The target was a prophage protein from Gammaproteobacteria, or possibly one domain of it. Its site was a largely hydrophobic face of helices, bordered by strands and loops. The binder was a 74-residue miniprotein with two helices.

Target sequence: MKEFKGTPGKWKYTVRNVNEMMTTFHGVTIGDTYIEAATRNEREDALLIAAAPDLLEALQLLLKQSKNRTTTTYPEWYEAVNKGLAAIRKALGDK

Starting binder: SNPKLELLALLAAMLYVVTRLIRVLKAEVRRRRKKKGKPKAPKELEEIIEILEEILEELREMYKELLKEFIESS

Co-folded model of the target and the binder:
């Protein structure tokens, strides 16, 4: 499995107002780069993109614990599940 | 609560969200390729797409196996 160099928290859901266009952009800041979600579901897509590193981290942990099912302790398994739930909430906008 | 059922629900939610995420990320990469001489999408986008696609396949297999175990144990 390839190593991902991004870290959780470095992808930020970011709203920008462009007064000259009277337009609000929903997007994601990754380092110094801004990605605008210019679709009909721009806010939902921006939130989903911003959660990508969190989702990846949770998935990698869940898969690791799945491969060690007979040796994984309950606290380790619970940690993976909780990270998964938190990542899903972030991706869906923490309703 | 039933731990097996909660895990199945989590995996199903993950499958849904990750599939949608991959679709949205690929669309963003394609959109940036078509823009007037703009630089390509951030390298992190292309990297995470590749990794997520590999993980999605493993997640599907994990879900199928866990579902089979749940049905057989009930």
């Amino acid at each position: 499995m390839k190593e991902f160099k991004g870290t959780p928290g470095k992808w930020k859901y970011t709203v920008r107002n462009v007064n000259e266009m009277m337009t609000t952009f929903h997007g994601v800041t990754i380092g110094d780069t801004y990605i605008e979600a210019a679709t009909r579901n721009e806010r939902e897509d921006a939130l989903l993109i911003a959660a990508a590193p969190d989702l990846l981290e949770a998935l990698q942990l869940l898969l690791k614990q799945s491969k060690n099912r007979t040796t994984t302790t309950y606290p380790e398994w619970y940690e993976a599940v909780n990270k998964g739930l938190a990542a899903i909430r972030k991706a869906l906008g923490d309703k | 609560s039933n731990p097996k059922l909660e895990l199945l629900a989590l995996l199903a939610a993950m499958l849904y969200v990750v599939t949608r995420l991959i679709r949205v990320l690929k669309a963003e990469v394609r959109r940036r390729r078509k823009k007037k001489g703009k630089p390509k999408a951030p390298k992190e986008l292309e990297e995470i797409i590749e990794i997520l696609e590999e993980i999605l396949e493993e997640l599907r297999e994990m879900y199928k196996e866990l579902l089979k175990e749940f049905i057989e144990s009930s």

All structures were computed, and every effect on binding came from a calculation on the modelled interface rather than from an experiment. Each variant made several swaps in the binder and was compared with the baseline, the best design up to that point.

## Variant 1

M14V, R20W and L21E changed the first helix. M14 had packed on target L59, G84 and I88, R20 had formed salt bridges with target E44 and D45, and L21 had rested on target L48 and A52.

The variant was predicted to bind far more weakly. No reliable pose emerged, so new contacts could not be read. Shortening a hydrophobic side chain, removing salt bridges and placing a charge against a nonpolar patch could each have contributed.

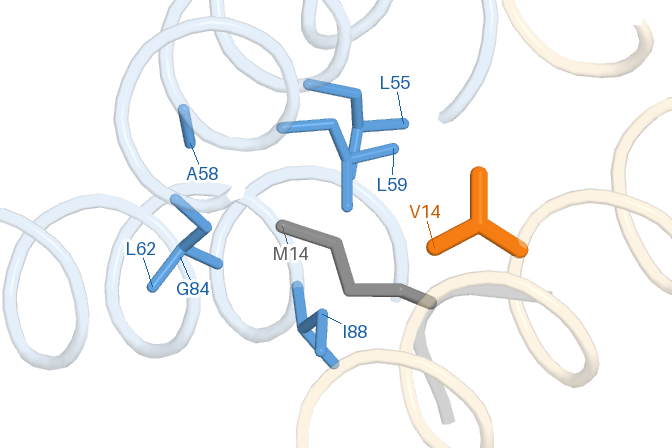
M14V near target L59, G84 and I88, with the old side chain gray, the new one orange and target residues blue. Throughout, dashed lines are the polar contacts of just the one model drawn; the description keeps to bonds found in a majority of the models.

## Variant 2

A13N altered a residue that grazed target I88. E58L removed a partner of target L63 and K67, and M62F replaced a methionine lying on target L63 and S66.

Predicted binding was about the same. N13 still grazed target I88, L58 kept target L63 without the K67 salt bridge, and F62 touched target S66 and W77. The salt bridge was probably dispensable, unless the aromatic contact offset its loss.

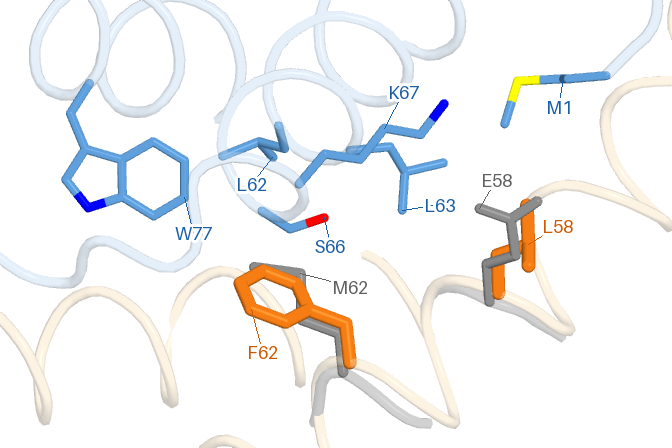
M62F and E58L beside target L63, S66, K67 and W77.

## Variant 3

P42V, I48M and I55V all fell in the second helix. P42 had touched target T33 and I35, I48 had sat among target F4, W11, A52 and L56, and I55 had met target L59, Q60 and L63.

This variant was predicted to bind more tightly and became the baseline, with all three swaps carried forward. M48 kept the old contacts and added target P53, while V42 had no lasting contact and V55 touched only target L59. Binder A41 also gained target T33. Flexible methionine may have fitted the pocket better, though no swap was tested alone.

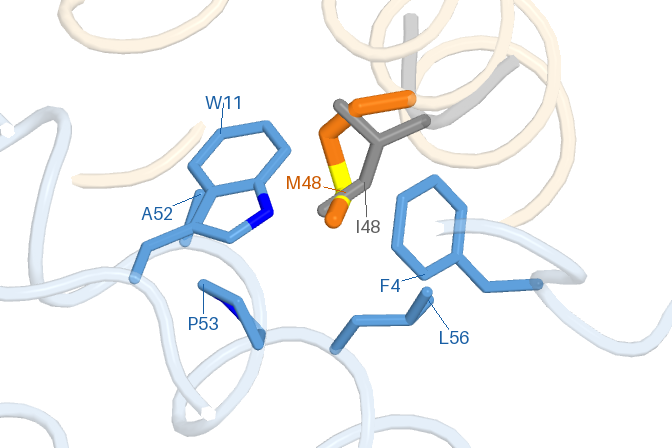
I48M among target F4, W11, A52, P53 and L56.

## Variant 4

V24I enlarged a side chain on target D45 and I49. R32L replaced an arginine that touched target I35 and hydrogen-bonded to the target E36 backbone, and M62L changed the partner of target L63 and S66.

The prediction hardly moved. All three kept their packing partners, although L32 lost the hydrogen bond. Aliphatic side chains of similar reach apparently sufficed.

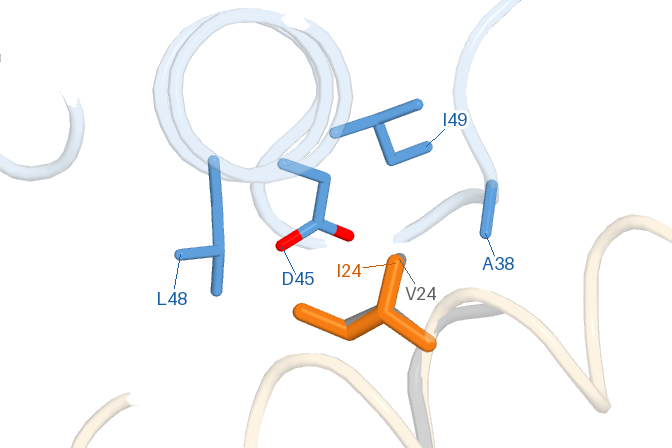
V24I next to target D45 and I49.

## Variant 5

P3E and I71M changed residues with no regular target contact. I51L changed one packed against target K2, F4 and L56.

The variant was predicted to bind about as tightly as the baseline. E3 and M71 made no lasting contact either, and L51 kept the same partners, suggesting that either branching pattern fitted there.

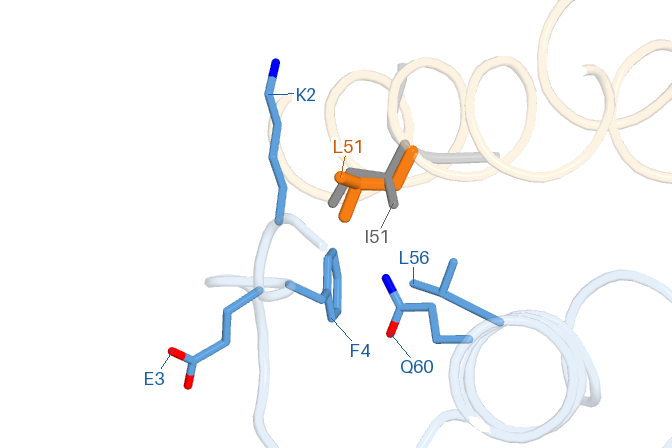
I51L against target K2, F4 and L56.

## Variant 6

A41Y put a ring where alanine had touched target I30, T33 and I35. L45V shortened a residue on target W11 and I35, and E54D shortened one that brushed target K2.

No clear change in binding was predicted. Y41 kept the alanine's partners, V45 retained only target W11, and D54 lost touch with the target. Position 41 seemed to have spare room that brought no evident benefit when filled.

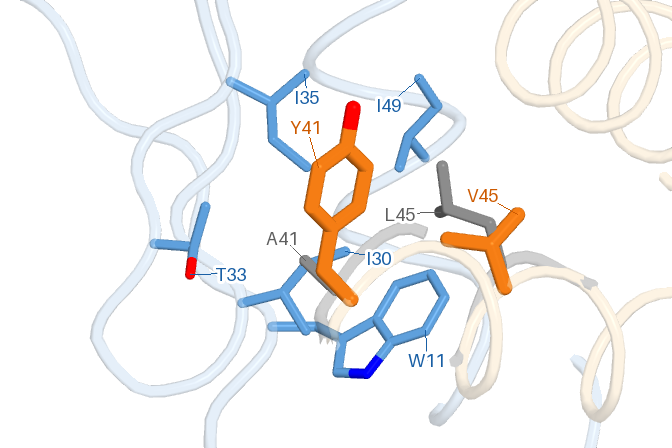
A41Y and L45V near target W11, I30, T33 and I35.

## Variant 7

The swaps were L11F, V17S and L45I. L11 had skimmed target L62, V17 had packed on target L55, and L45 had lain on target W11 and I35.

Predicted binding stayed level. F11 packed on target L62, S17 only brushed target L48, and I45 kept target W11 while trading I35 for I30. Added packing at 11 may have balanced the loss at 17, or both may have mattered little.

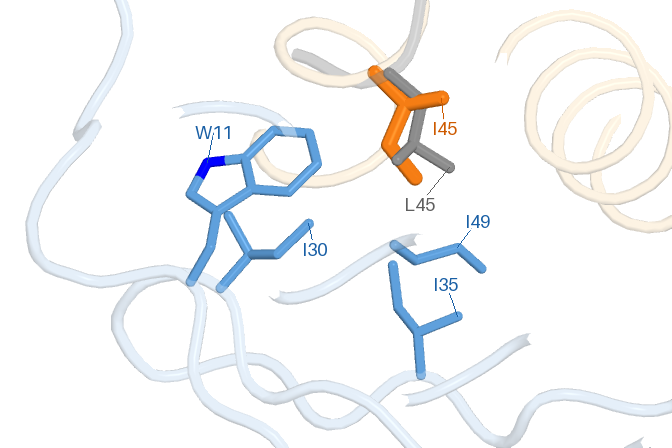
L45I beside target W11, I30 and I35.

## Variant 8

R20L removed an arginine paired with target D45 and packed on target L48. R31F changed a residue touching target A38, and M62Y changed the one on target L63 and S66.

The variant was predicted to bind much like the baseline. Each new side chain kept the old packing, but the salt bridge at 20 was gone, while binder R32 gained one with target E36. The charge at 20 thus appeared replaceable in this setting.

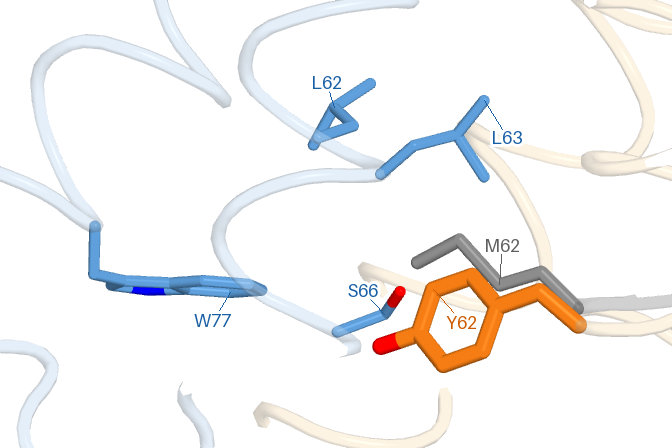
M62Y alongside target L63 and S66.

## Variant 9

L21I changed the residue on target L48 and A52. M48W enlarged the one among target F4, W11, A52, P53 and L56, and E54D trimmed a marginal neighbor of target K2.

Much weaker binding was predicted. I21 kept its partners and D54 had none. W48 held on to target W11 and hydrogen-bonded to target T7, but left the rest of the pocket. Since E54D had been tolerated in variant 6, the bulky indole or the β-branched isoleucine was the likelier cause.

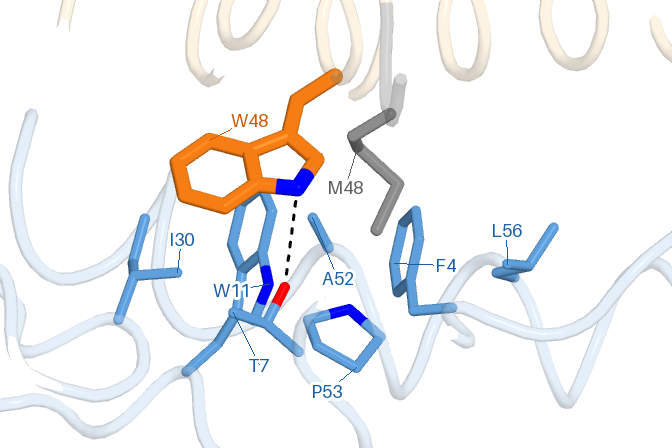
M48W near target F4, T7, W11, A52, P53 and L56.

## Variant 10

V24A and L25Y changed two residues on target I49, with V24 also touching target D45. E44K reversed the charge of a glutamate that hydrogen-bonded to target T7 and W11 and to the T7 backbone.

The variant was predicted to bind far more weakly, and the model could not place it confidently. Lysine cannot accept hydrogen bonds as a carboxylate does, which offered one explanation. Disturbed packing around target I49 offered another.

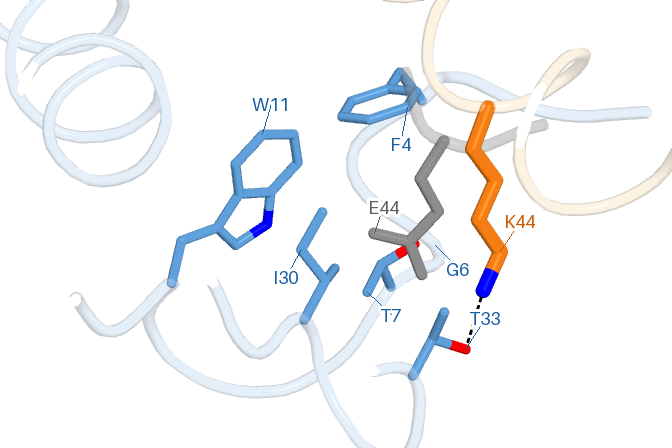
E44K by target G6, T7 and W11.

## Variant 11

P39K altered a loop residue with no regular target contact. M48W replaced the methionine in the target's F4 and W11 pocket, and V55W replaced a valine on target L59.

Predicted binding fell sharply. K39 stayed unengaged, W48 this time kept all of methionine's partners, and W55 reached target L56, L59, Q60 and L63. Binder E44 lost its hydrogen bond to target W11, but milder variants had lost that too. The contacts did not explain the drop, though two indoles may have crowded the interface.

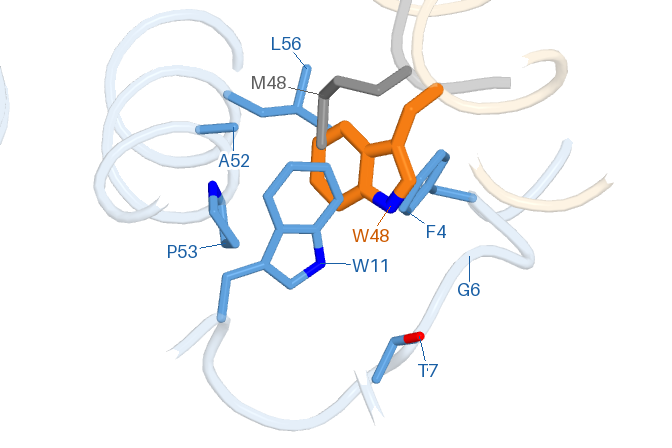
M48W amid target F4, W11, A52, P53 and L56.

## Variant 12

E54D, M62L and E69D changed the second helix, where the old residues had respectively brushed target K2, packed on target L63 and S66, and paired with target R69.

The variant was predicted to bind neither more tightly nor more weakly. D54 and L62 preserved the old contacts, while the shorter D69 lost its salt bridge. That peripheral ion pair probably contributed little.

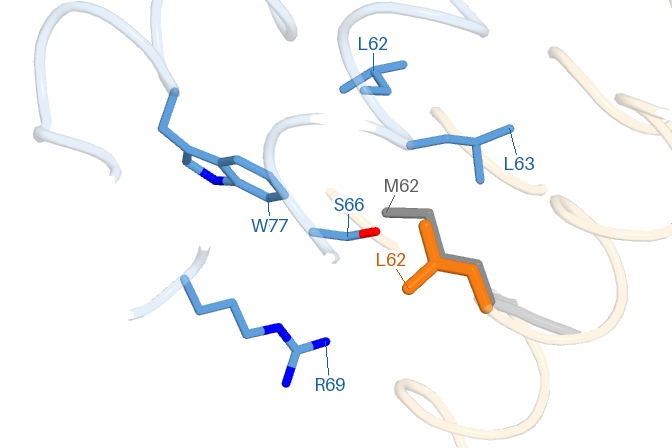
M62L near target L63 and S66.

## Variant 13

P3E changed a residue without lasting target contact, and A13L lengthened one that grazed target I88. E28V replaced a glutamate loosely adjoining target I35, E36, A37, A38 and I49.

Tighter binding was predicted, and all three swaps entered the new baseline. L13 packed on target I88, V28 lightly touched target I35, A37 and I49, and binder R31 gained a hydrogen bond to the target A37 backbone. E3 remained unengaged and had brought no evident gain in variant 5. The benefit plausibly came from covering target I88, removing a charge near nonpolar residues, or both.

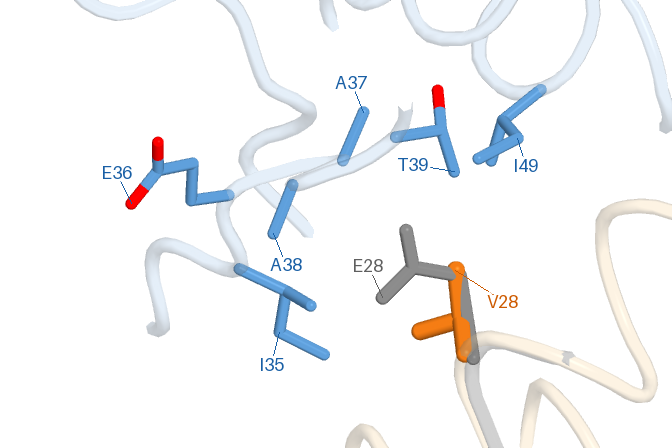
E28V near target I35, E36, A37, A38 and I49.

## Variant 14

The swaps were L7F, L25I and I51L. L7 had lain on target W77, L25 on target I49, and I51 on target K2, F4 and L56.

Predicted binding was essentially unchanged. F7 added target V81, I25 only skimmed target I49 and A52, and L51 again kept its partners. Small packing gains and losses may have cancelled.

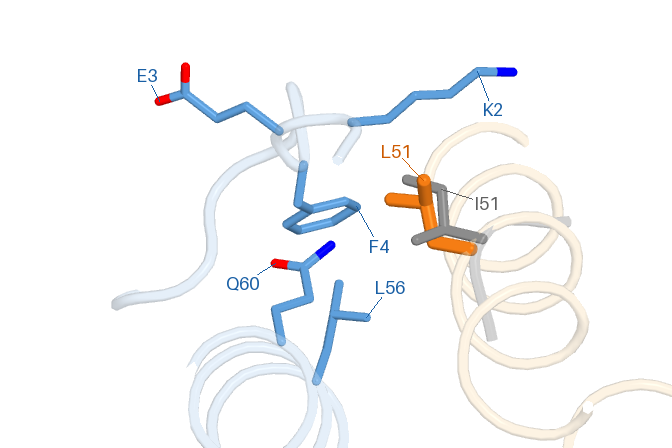
I51L beside target K2, F4 and L56.

## Variant 15

L10W enlarged a residue on target V81 and L85, and A41V enlarged one on target I30 and T33. L45H put a polar ring where leucine had met target W11, I30 and I35.

This variant was predicted to bind more weakly. W10 added target L62 and a hydrogen bond to the target V81 backbone, but binder M14 lost target L62. V41 added target I35, while H45 kept only target W11. Valine at 45 had been tolerated with that same lone partner, so histidine's polarity or crowding by W10 seemed more likely than lost contact alone.

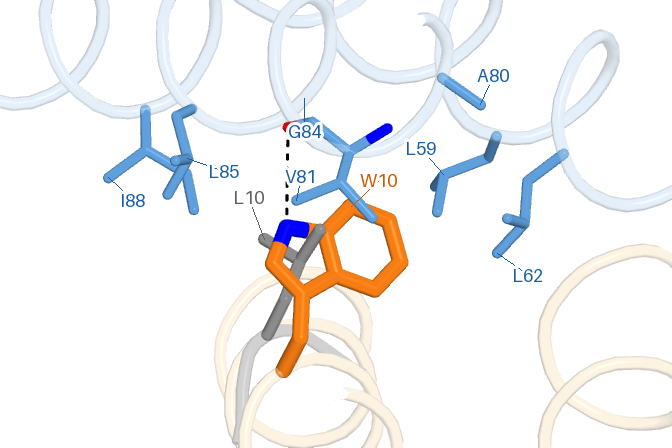
L10W near target L62, V81 and L85.

## Variant 16

L13F, M14L and L21I exchanged hydrophobic residues in the first helix. L13 had packed on target I88, M14 on target L59, L62 and I88, and L21 on target L48 and A52.

Binding was predicted to weaken. F13 no longer held target I88, L14 lost target L62, and I21 lost target A52. Side-chain shape appeared to matter along this stretch, although the three effects could not be separated.

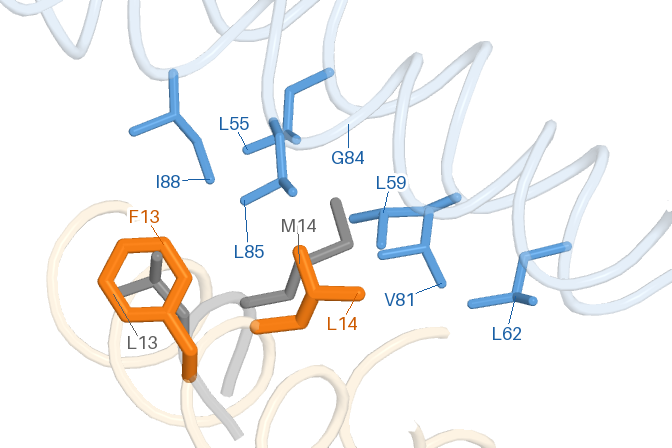
M14L and L13F near target L59, L62 and I88.

## Variant 17

V24N made the residue on target D45 and I49 polar. E44V removed the glutamate bonded to target T7 and W11, and L45F enlarged the leucine on target W11, I30 and I35.

The variant was predicted to bind more weakly than the baseline. N24 gained a hydrogen bond to target D45 and F45 added target I49, but V44 merely packed on target F4 and W11. Binder A41 also lost target I30 and T33. Losing the glutamate's hydrogen bonds was a plausible cause, consistent with variant 10, though both variants also changed position 24.

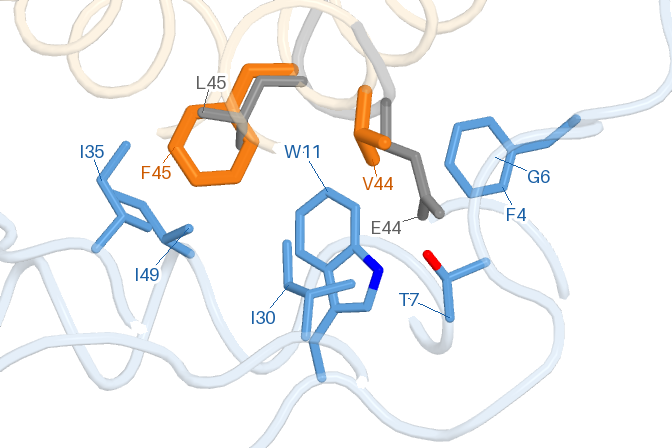
E44V and L45F around target F4, T7, W11, I30, I35 and I49.

## Variant 18

L21F enlarged the leucine on target L48 and A52, and R32A shortened a residue that brushed target Y34 and I35. L59H replaced the binder leucine facing the target's own L59.

Far weaker binding was predicted. A32 lost contact, F21 added target I49 and L55, and H59 reached target L62 and L63 and hydrogen-bonded to the target L59 backbone. Meanwhile binder M14 lost target I88, V17 lost target L55, and R20 lost its salt bridge to target D45. The rings may have displaced the first helix, and burying histidine may have added a cost.

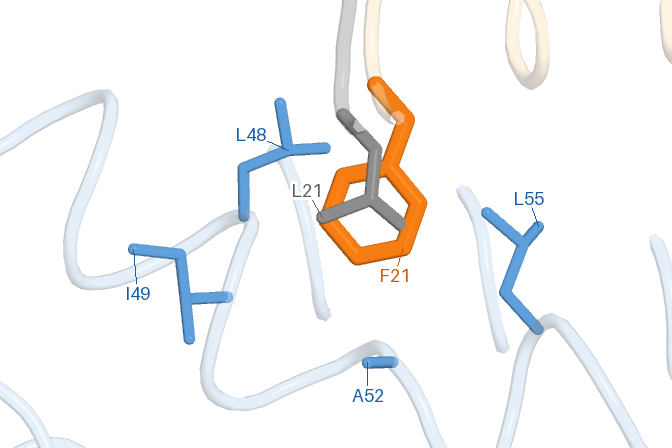
L21F against target L48, I49, A52 and L55.

## The final design

Variant 13 was the best overall. It carried P3E, A13L, E28V, P42V, I48M and I55V, and was predicted to bind far more tightly than the start, with a confidently modelled interface.

Final binder: SNEKLELLALLALMLYVVTRLIRVLKAVVRRRRKKKGKPKAVKELEEMIEILEEVLEELREMYKELLKEFIESS

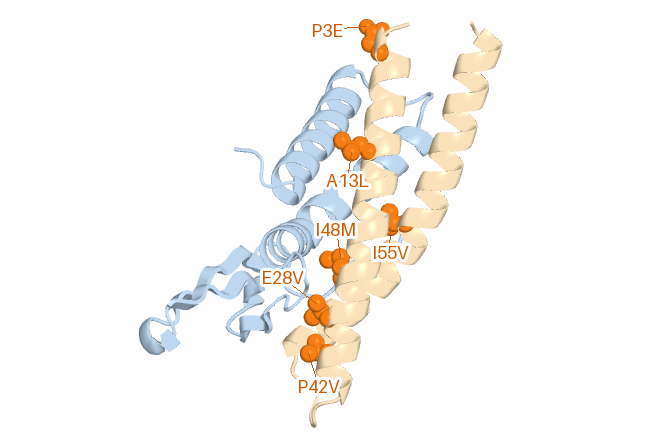
The whole final complex, with the target pale blue, the binder pale orange and side chains that differ from the start as orange spheres.

## What the target wanted

The predictions favored a continuous, mostly aliphatic surface across both binder helices, though grouped swaps left each position's share uncertain. On the first helix, that meant L10 on target V81 and L85, L13 on target I88, M14 on target L59, L62 and I88, and L21 on target L48 and A52. Valine or isoleucine suited position 24, beside target I49, and uncharged V28 accompanied a gain.

On the second helix, they favored flexible M48 in the pocket of target F4, W11, A52, P53 and L56, aliphatic residues at 45 and 51, and V55 and L59 against target L59. The main polar anchor appeared to be binder E44, accepting hydrogen bonds from target T7 and W11. The salt bridges from binder positions 20, 58 and 69 seemed expendable, and position 62 accepted several large side chains.

The predictions disfavored variants with tryptophan at 10, 48 or 55, histidine at 45 or 59, or any tested replacement of binder M14, L21 or E44. Larger rings often added contacts in variants predicted to bind more weakly, so a close fit seemed to matter more than extra bulk.